The target is ribosomal RNA large subunit methyltransferase H from Pseudomonadota.

Target sequence: MKIQIIAVGRKMPEWVDVACSDYLKRMPRELNIQLTTIALAQRKSRVSAEQLRRQEGALILKKIPRGSFSIALDEHGKQWSSLEWSEQMERWLPEYAQVNLIIGGPEGLADQCRKACAQTIALGRMTMPHALVRVVLIEQLYRASTLLSGHPYHRE

Starting minibinder sequence: GSGSEEEEEEEKAKEAKKIAKELEEWLKENGSEENYEILQQILEQMKALLKVDPKDEEARDLRDTMLRVMRLMRKEFLK

Predicted structure:
């Protein structure tokens, strides 16, 4: 099973890129987790937030294979504990060839992307800086993977 | 026993305060505005999570995540 993280924004602070890379390298091989970045839509004068979301949403949808299972990350979604993350990942393994976890840009996700997603989950009930979202997600996935394997990381 | 979990949470809180102080000092003098603002938002998140029931697993997991992010920031900046 492949887990594709689709995140809007290619230019991040260096420590964000290092953190994401370090956790992805540590993932178990059976959890083929990959980060796919989408270019930010250009923030020009007269471009509305809705137009930015729509432009970014079109690029996101091109990354979603037919028949894959997609989940939106949004502060309005259900928050999952590390245990629930591990339980969900176990349920995905026999059922889907690919799961997509979608992080919108600073303006959020277009309606068309939300409609393509089967679920919406939150990393917390609060707004996070855009760069932080992918680090938190990847860390949560790593922690969930250690619960599956029994690695003590989740207690640290 | 039961004191073991309380000891772990107390030690994590002490570590978080130590790392926060180190990062604030370094980033204020040497860091970008973006990274300083990210740290401030992490600290605001941790303060808000302390107002939630200490035994709430979702809040504990997120506090642990924020602490680990702070450790990564320290490792990257305070080499």
């Amino acid at each position: 099973m492949k887990i594709q993280i689709i995140a809007v924004g290619r230019k991040m602070p260096e420590w964000v890129d290092v953190a994401c890379s370090d956790y992805l390298k540590r993932m178990p091989r059976e959890l083929n987790i990959q980060l796919t970045t989408i270019a930010l839509a250009q923030r020009k004068s007269r471009v509305s937030a809705e137009q930015l979301r729509r432009q970014e949403g079109a690029l996101i949808l091109k990354k979603i294979p037919r028949g894959s299972f997609s989940i939106a990350l949004d502060e309005h979604g259900k928050q999952w504990s590390s245990l629930e993350w591990s339980e969900q990942m176990e349920r995905w393994l026999p059922e889907y060839a690919q799961v997509n976890l979608i992080i919108g840009g600073p303006e959020g996700l277009a309606d068309q992307c939300r409609k393509a997603c089967a679920q919406t989950i939150a990393l917390g009930r609060m707004t996070m800086p855009h760069a932080l979202v992918r680090v938190v997600l990847i860390e949560q996935l790593y922690r969930a993977s250690t619960l599956l394997s029994g690695h003590p990381y989740h207690r640290e | 026993g039961s004191g073991s979990e309380e000891e772990e949470e107390e030690e994590k809180a002490k570590e978080a305060k130590k790392i926060a102080k180190e990062l604030e000092e370094w980033l204020k003098e040497n860091g970008s505005e973006e990274n300083y603002e990210i740290l401030q938002q992490i600290l605001e998140q941790m303060k808000a999570l302390l107002k939630v029931d200490p035994k709430d697993e979702e809040a504990r997991d997120l506090r642990d995540t924020m602490l680990r992010v702070m450790r990564l920031m320290r490792k990257e900046f305070l080499k």

All structures and binding effects described here come from computation, not measurement.

Trial 1. The binder's Arg68, in helix 3, forms a salt bridge with the target's Glu139 and contacts Tyr153 and Glu156, though it lies near the like-charged Arg143. Is the Arg68→Thr variant predicted to be a poorer binder than the starting design?

Result: Yes, a poorer binder. Threonine touches only the target's Tyr23 and is probably too short to replace arginine's interactions.

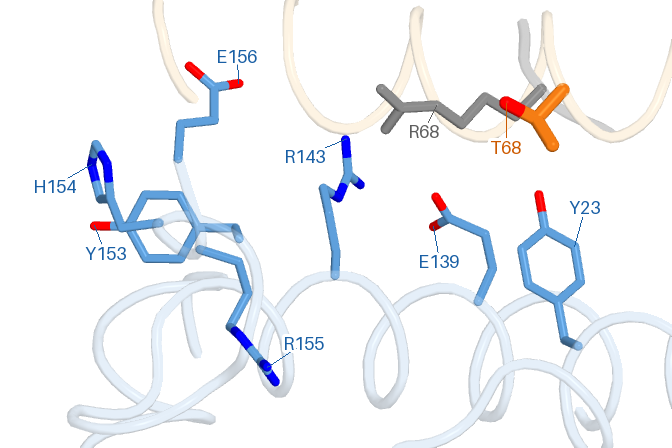
Arg68→Thr near the target's Tyr23, Glu139 and Tyr153, with the old side chain gray, the new one orange and target residues blue. Dashes in these pictures mark polar contacts in a single prediction; the discussion ignores those that don't recur across predictions.

Trial 2. The binder's Asp61, in helix 3, hydrogen-bonds to the backbone and side chain of the target's Ser82. Is the Asp61→Arg variant a stronger predicted binder?

Result: No, it is much weaker, and no reliable bound structure emerges. A bulky positive group may be unwelcome so near the target's Arg143.

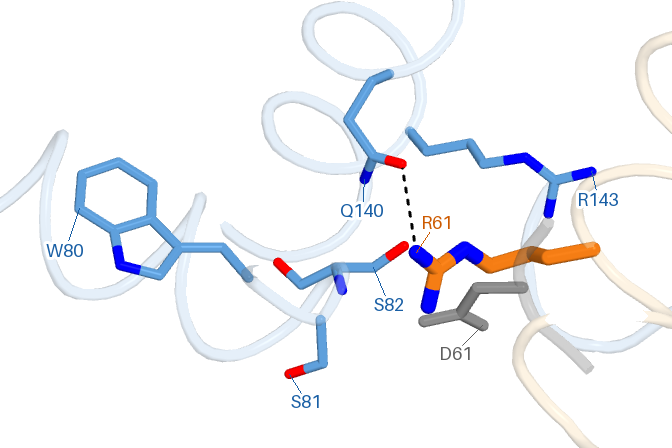
Asp61→Arg with the target's Ser82, Gln140 and Arg143.

Trial 3. The binder's Met73, in helix 3, rests against the target's Trp15. Would Met73→Ile be expected to strengthen the binder's grip?

Result: No, it weakens the predicted grip. Isoleucine still touches the ring, but the hydrogen bond from the binder's Asn35 to that tryptophan disappears. A branched side chain may fit less easily than flexible methionine.

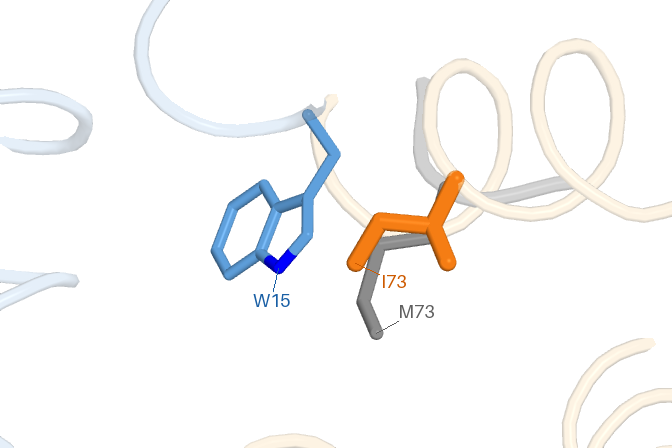
Met73→Ile beside the target's Trp15.

Trial 4. The binder still has Asp61 bonded to the target's Ser82. Does the Asp61→Lys variant bind more tightly in the model than the best design so far?

Result: No, less tightly. Lysine gives up both hydrogen bonds and lies against the target's Arg143, where like charges probably repel.

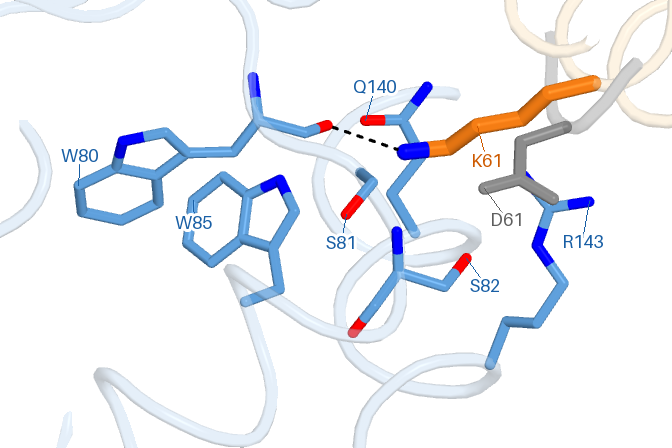
Asp61→Lys with the target's Ser82 and Arg143.

Trial 5. The binder's Glu76, in helix 3, touches the target's Trp15 and Val18. Is the Glu76→Leu variant computed to be a poorer binder than the best design so far?

Result: No, an equivalent one, and Glu76 stays. Leucine meets the target's Trp15 and Ala19, apparently trading one nonpolar contact for another of similar value.

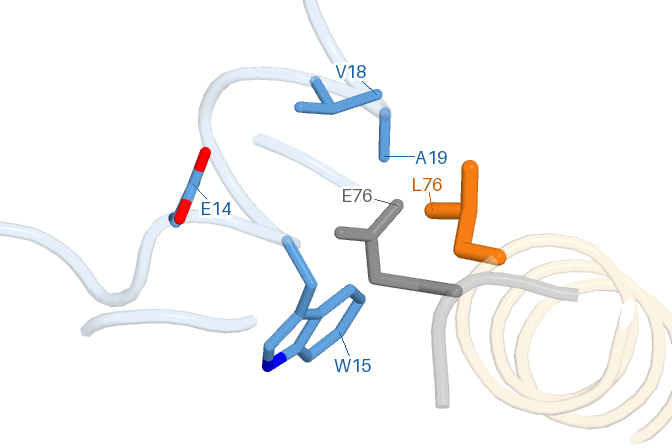
Glu76→Leu near the target's Trp15, Val18 and Ala19.

Trial 6. The binder's Phe77, near the end of helix 3, also lies against the target's Trp15. Is the Phe77→Tyr variant predicted to bind more strongly?

Result: No, far more weakly, and its placement on the target is uncertain. The added hydroxyl may crowd the site or lack a polar partner, but there are no dependable contacts to confirm either idea.

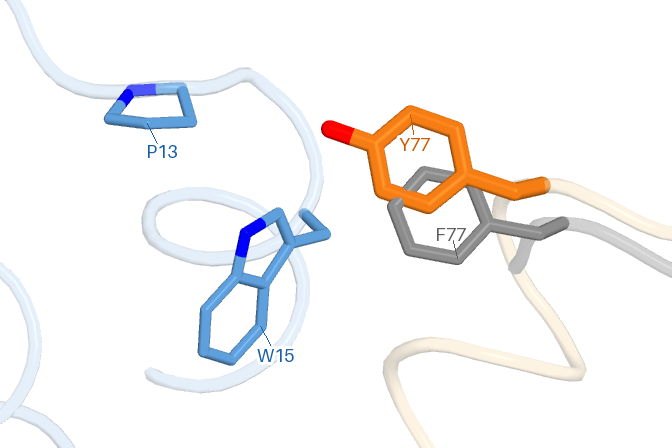
Phe77→Tyr near the target's Pro13 and Trp15.

Trial 7. The binder's Ile42, in helix 2, sits against the target's Leu132. Would Ile42→Lys strengthen the modelled grip?

Result: No, it greatly weakens it, leaving no trustworthy model of the complex. Burying a charge against a nonpolar patch is the likely cost.

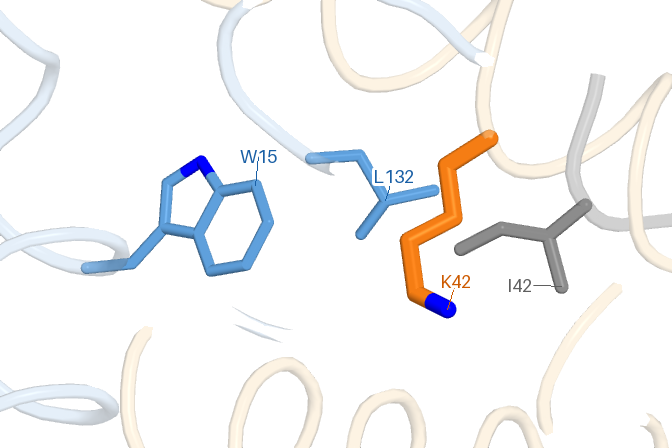
Ile42→Lys with the target's Trp15 and Leu132.

Trial 8. The binder's Met66, in helix 3, contacts the target's Met128 and Leu132. Is the Met66→Phe variant expected to bind more tightly than the best design so far?

Result: Yes, more tightly, and Phe66 is carried forward. The ring lies against the target's Met128, while the binder's Ile38 now reaches Leu132 on the target. A larger, stiffer side chain plausibly fills this hydrophobic patch better.

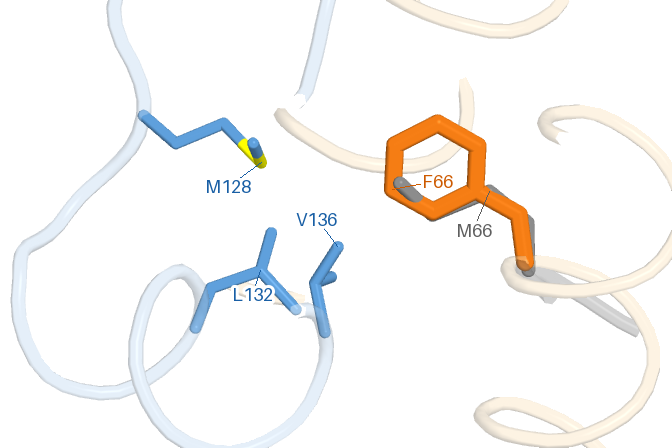
Met66→Phe with the target's Met128, Leu132 and Val136.

Trial 9. The binder's Glu58, in helix 3, touches the target's Gln79 and Ser81 and sits close to its negatively charged Glu84. Is the Glu58→Arg variant a poorer predicted binder than the best design so far?

Result: No, it is a better binder, and Arg58 joins Phe66. Arginine contacts the target's loop from Gln79 to Ser81, hydrogen-bonds to the Gln79 backbone and forms a salt bridge with Glu84. The gain may owe more to removing a repulsion than to any new bond.

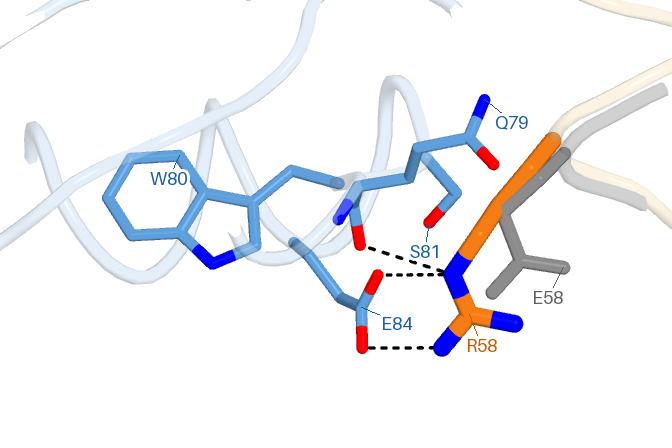
Glu58→Arg with the target's Gln79, Trp80, Ser81 and Glu84.

Trial 10. The binder's Thr65, in helix 3, nestles against the target's Val136 and hydrogen-bonds to Glu139, Gln140 and Arg143. Is the Thr65→Arg variant a stronger binder in the model?

Result: No, a much weaker one. Arginine bonds to the target's Gln140 and the backbone of Leu123, but threonine's other contacts go, as do the bonds from the binder's Asp61 to the target's Ser82. The long side chain seems to disrupt a site suited to a small one.

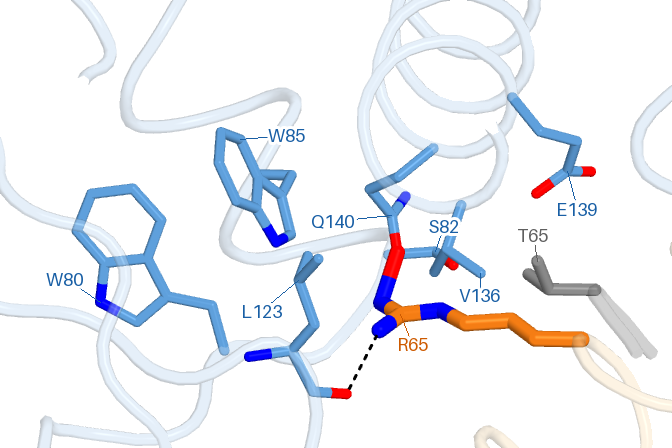
Thr65→Arg among the target's Ser82, Leu123, Val136, Glu139 and Gln140.

Trial 11. The binder's Gln45, in helix 2, touches the target's Met126 and hydrogen-bonds to the backbone of Thr127. Would Gln45→Glu be predicted to strengthen the grip?

Result: No, predicted binding stays roughly where it was, and Gln45 remains. Glutamate keeps the contact with the target's Met126 and bonds to that residue's backbone instead, probably an even exchange.

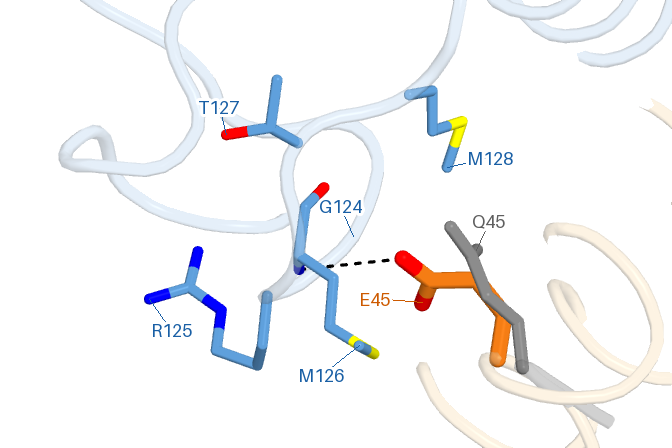
Gln45→Glu beside the target's Met126 and Thr127.

Trial 12. The binder's Phe77 still lies against the target's Trp15. Does the Phe77→Pro variant bind more tightly in the model than the best design so far?

Result: No, far less tightly, and it finds no convincing position on the target. Proline removes the aromatic ring and may distort the helix end. Together with the tyrosine trial, this suggests a quite specific need for phenylalanine.

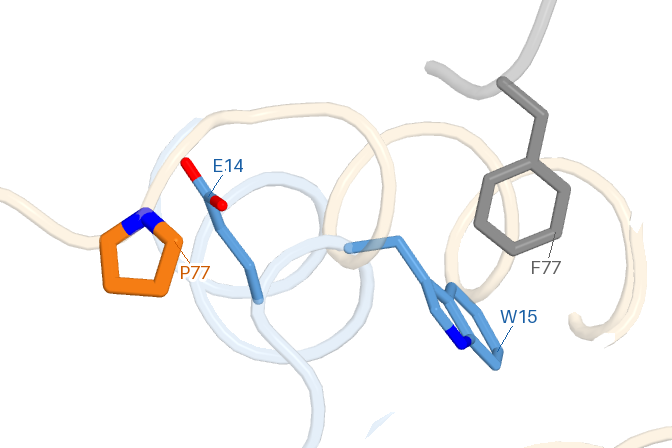
Phe77→Pro, laid onto the earlier design's pose, near the target's Glu14 and Trp15.

Trial 13. The binder's Gln41, in helix 2, rests on the target's Pro129. Is the Gln41→Ser variant expected to be a poorer binder than the best design so far?

Result: No, a better one, and Ser41 is kept alongside Arg58 and Phe66. Serine still touches the target's Pro129, while the binder's Ile38 and Gln45 gain contacts with the target's Leu132 and Met128, respectively. The smaller side chain may let helix 2 settle closer.

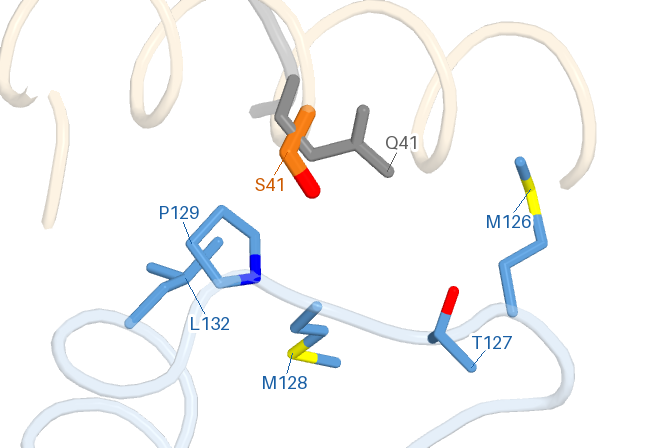
Gln41→Ser near the target's Met128, Pro129 and Leu132.

Trial 14. The binder's Asp61 continues to touch and hydrogen-bond to the target's Ser82. Is the Asp61→Ser variant a stronger predicted binder?

Result: No, it is weaker, even though serine keeps both hydrogen bonds. Those bonds alone therefore seem insufficient. Aspartate's negative charge near the target's Arg143 probably matters too, which fits the losses with lysine and arginine.

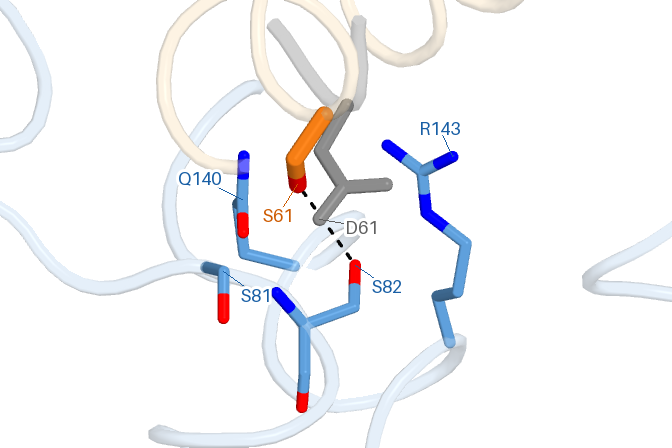
Asp61→Ser with the target's Ser82 and Arg143.

Trial 15. The binder's Met73 remains against the target's Trp15. Would Met73→Phe strengthen the computed grip?

Result: No, it weakens it sharply. Phenylalanine still touches the tryptophan, and the contacts alone do not explain so large a loss. Since isoleucine also fares worse, this spot may need methionine's slender, adaptable shape.

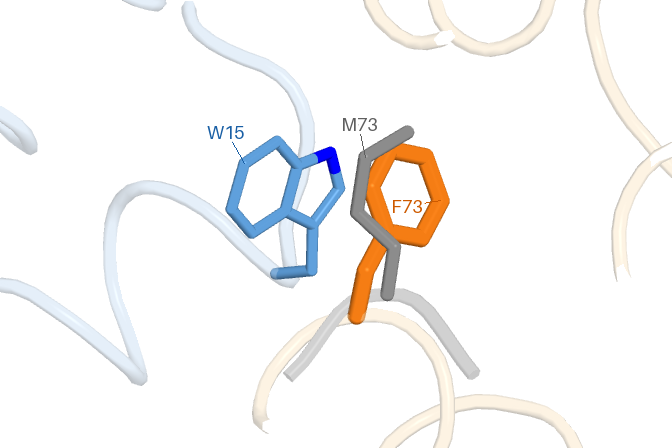
Met73→Phe beside the target's Trp15.

Trial 16. The binder's Arg58 lies along the target's Gln79, Trp80 and Ser81, with a hydrogen bond to the Gln79 backbone and a salt bridge to Glu84. Is the Arg58→Ile variant predicted to bind more tightly than the best design so far?

Result: No, just as tightly, and Arg58 stays. Isoleucine touches the same three loop residues without either polar interaction, so the salt bridge appears dispensable.

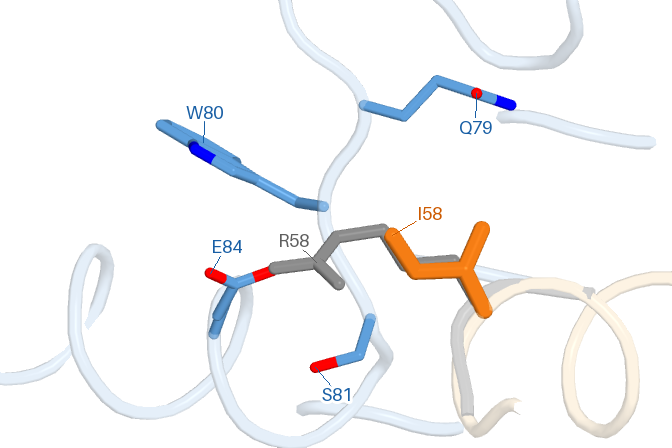
Arg58→Ile with the target's Gln79, Trp80, Ser81 and Glu84.

Trial 17. The binder's Arg58 still spans that target loop and pairs with Glu84. Is the Arg58→Thr variant a poorer binder in the model than the best design so far?

Result: No, an equivalent binder, and the change is not adopted. Threonine touches only the target's Gln79. With three such different side chains performing alike, the earlier gain most likely comes from removing glutamate's negative charge.

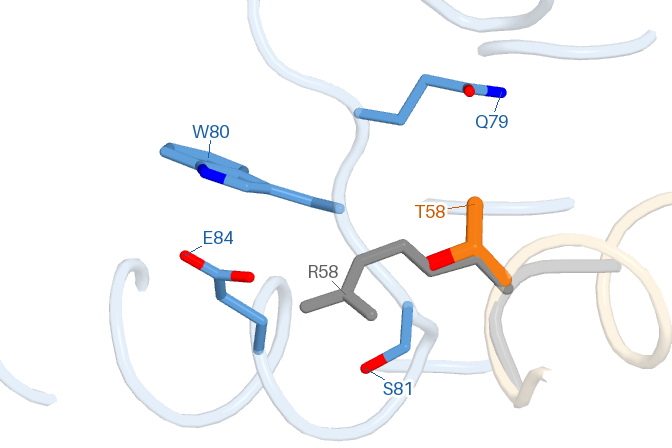
Arg58→Thr near the target's Gln79 and Glu84.

Trial 18. The binder's Gln40, in helix 2, makes no lasting contact with the target. Is the Gln40→Glu variant expected to be a stronger binder?

Result: No, it is predicted to bind about as well, and Gln40 is retained. Glutamate also stays clear of the target, so its charge presumably has little to act on.

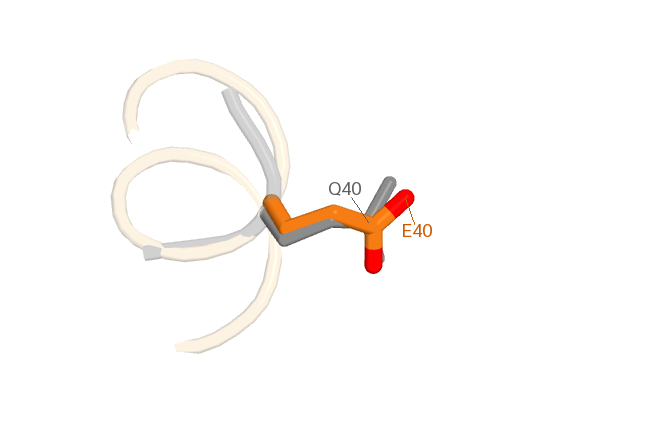
Gln40→Glu, with no target residue close enough to be drawn.

Trial 19. The binder's Arg71, in helix 3, only grazes the target's Glu156. Would Arg71→Ala strengthen the predicted grip?

Result: No, modelled binding is about unchanged, and Arg71 stays. Alanine makes no persistent target contact. The salt bridge from the binder's Asp64 to the target's Arg143 disappears, but new packing nearby may compensate.

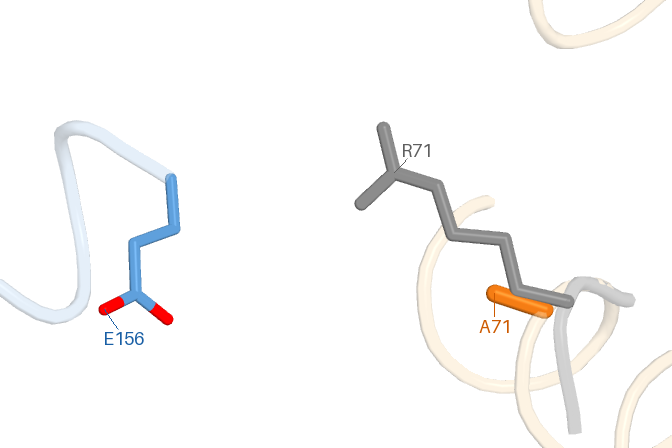
Arg71→Ala near the target's Glu156.

The best design overall carries Gln41→Ser, Glu58→Arg and Met66→Phe. It is predicted to bind far better than the starting design, and its interface is modelled with confidence.

Final sequence: GSGSEEEEEEEKAKEAKKIAKELEEWLKENGSEENYEILQSILEQMKALLKVDPKDERARDLRDTFLRVMRLMRKEFLK

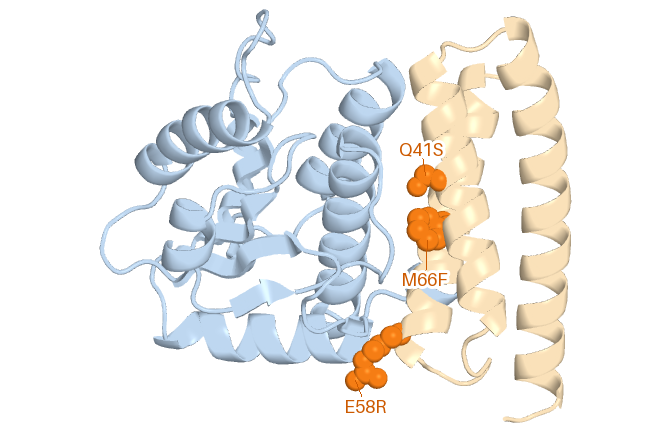
The whole final complex, with the target pale blue, the binder pale orange and the side chains that differ from the start as orange spheres.

The predictions favor a binder whose helices 2 and 3 fit closely over the target's nonpolar surface at Trp15, Met128, Pro129 and Leu132. On the binder, that means hydrophobic Ile42, aromatic Phe66 and a small serine at position 41. Around the target's Trp15, shape appears to matter as much as hydrophobicity: the binder does best with flexible Met73 and with Phe77, and even tyrosine is a poor substitute for the latter.

At the target's polar patch of Ser82, Glu139 and Arg143, the predictions favor a binder with negatively charged Asp61, small hydrogen-bonding Thr65 and long Arg68. Binder position 58 accepts arginine, isoleucine or threonine, and mainly seems to need to avoid a negative charge beside the target's Glu84. Binder positions 40, 45, 71 and 76 each tolerate the one change tried. The computed results argue against placing lysine at binder position 42, a positive charge or a short neutral side chain at 61, a long side chain at 65, threonine at 68, a branched or aromatic side chain at 73, and tyrosine or proline at 77.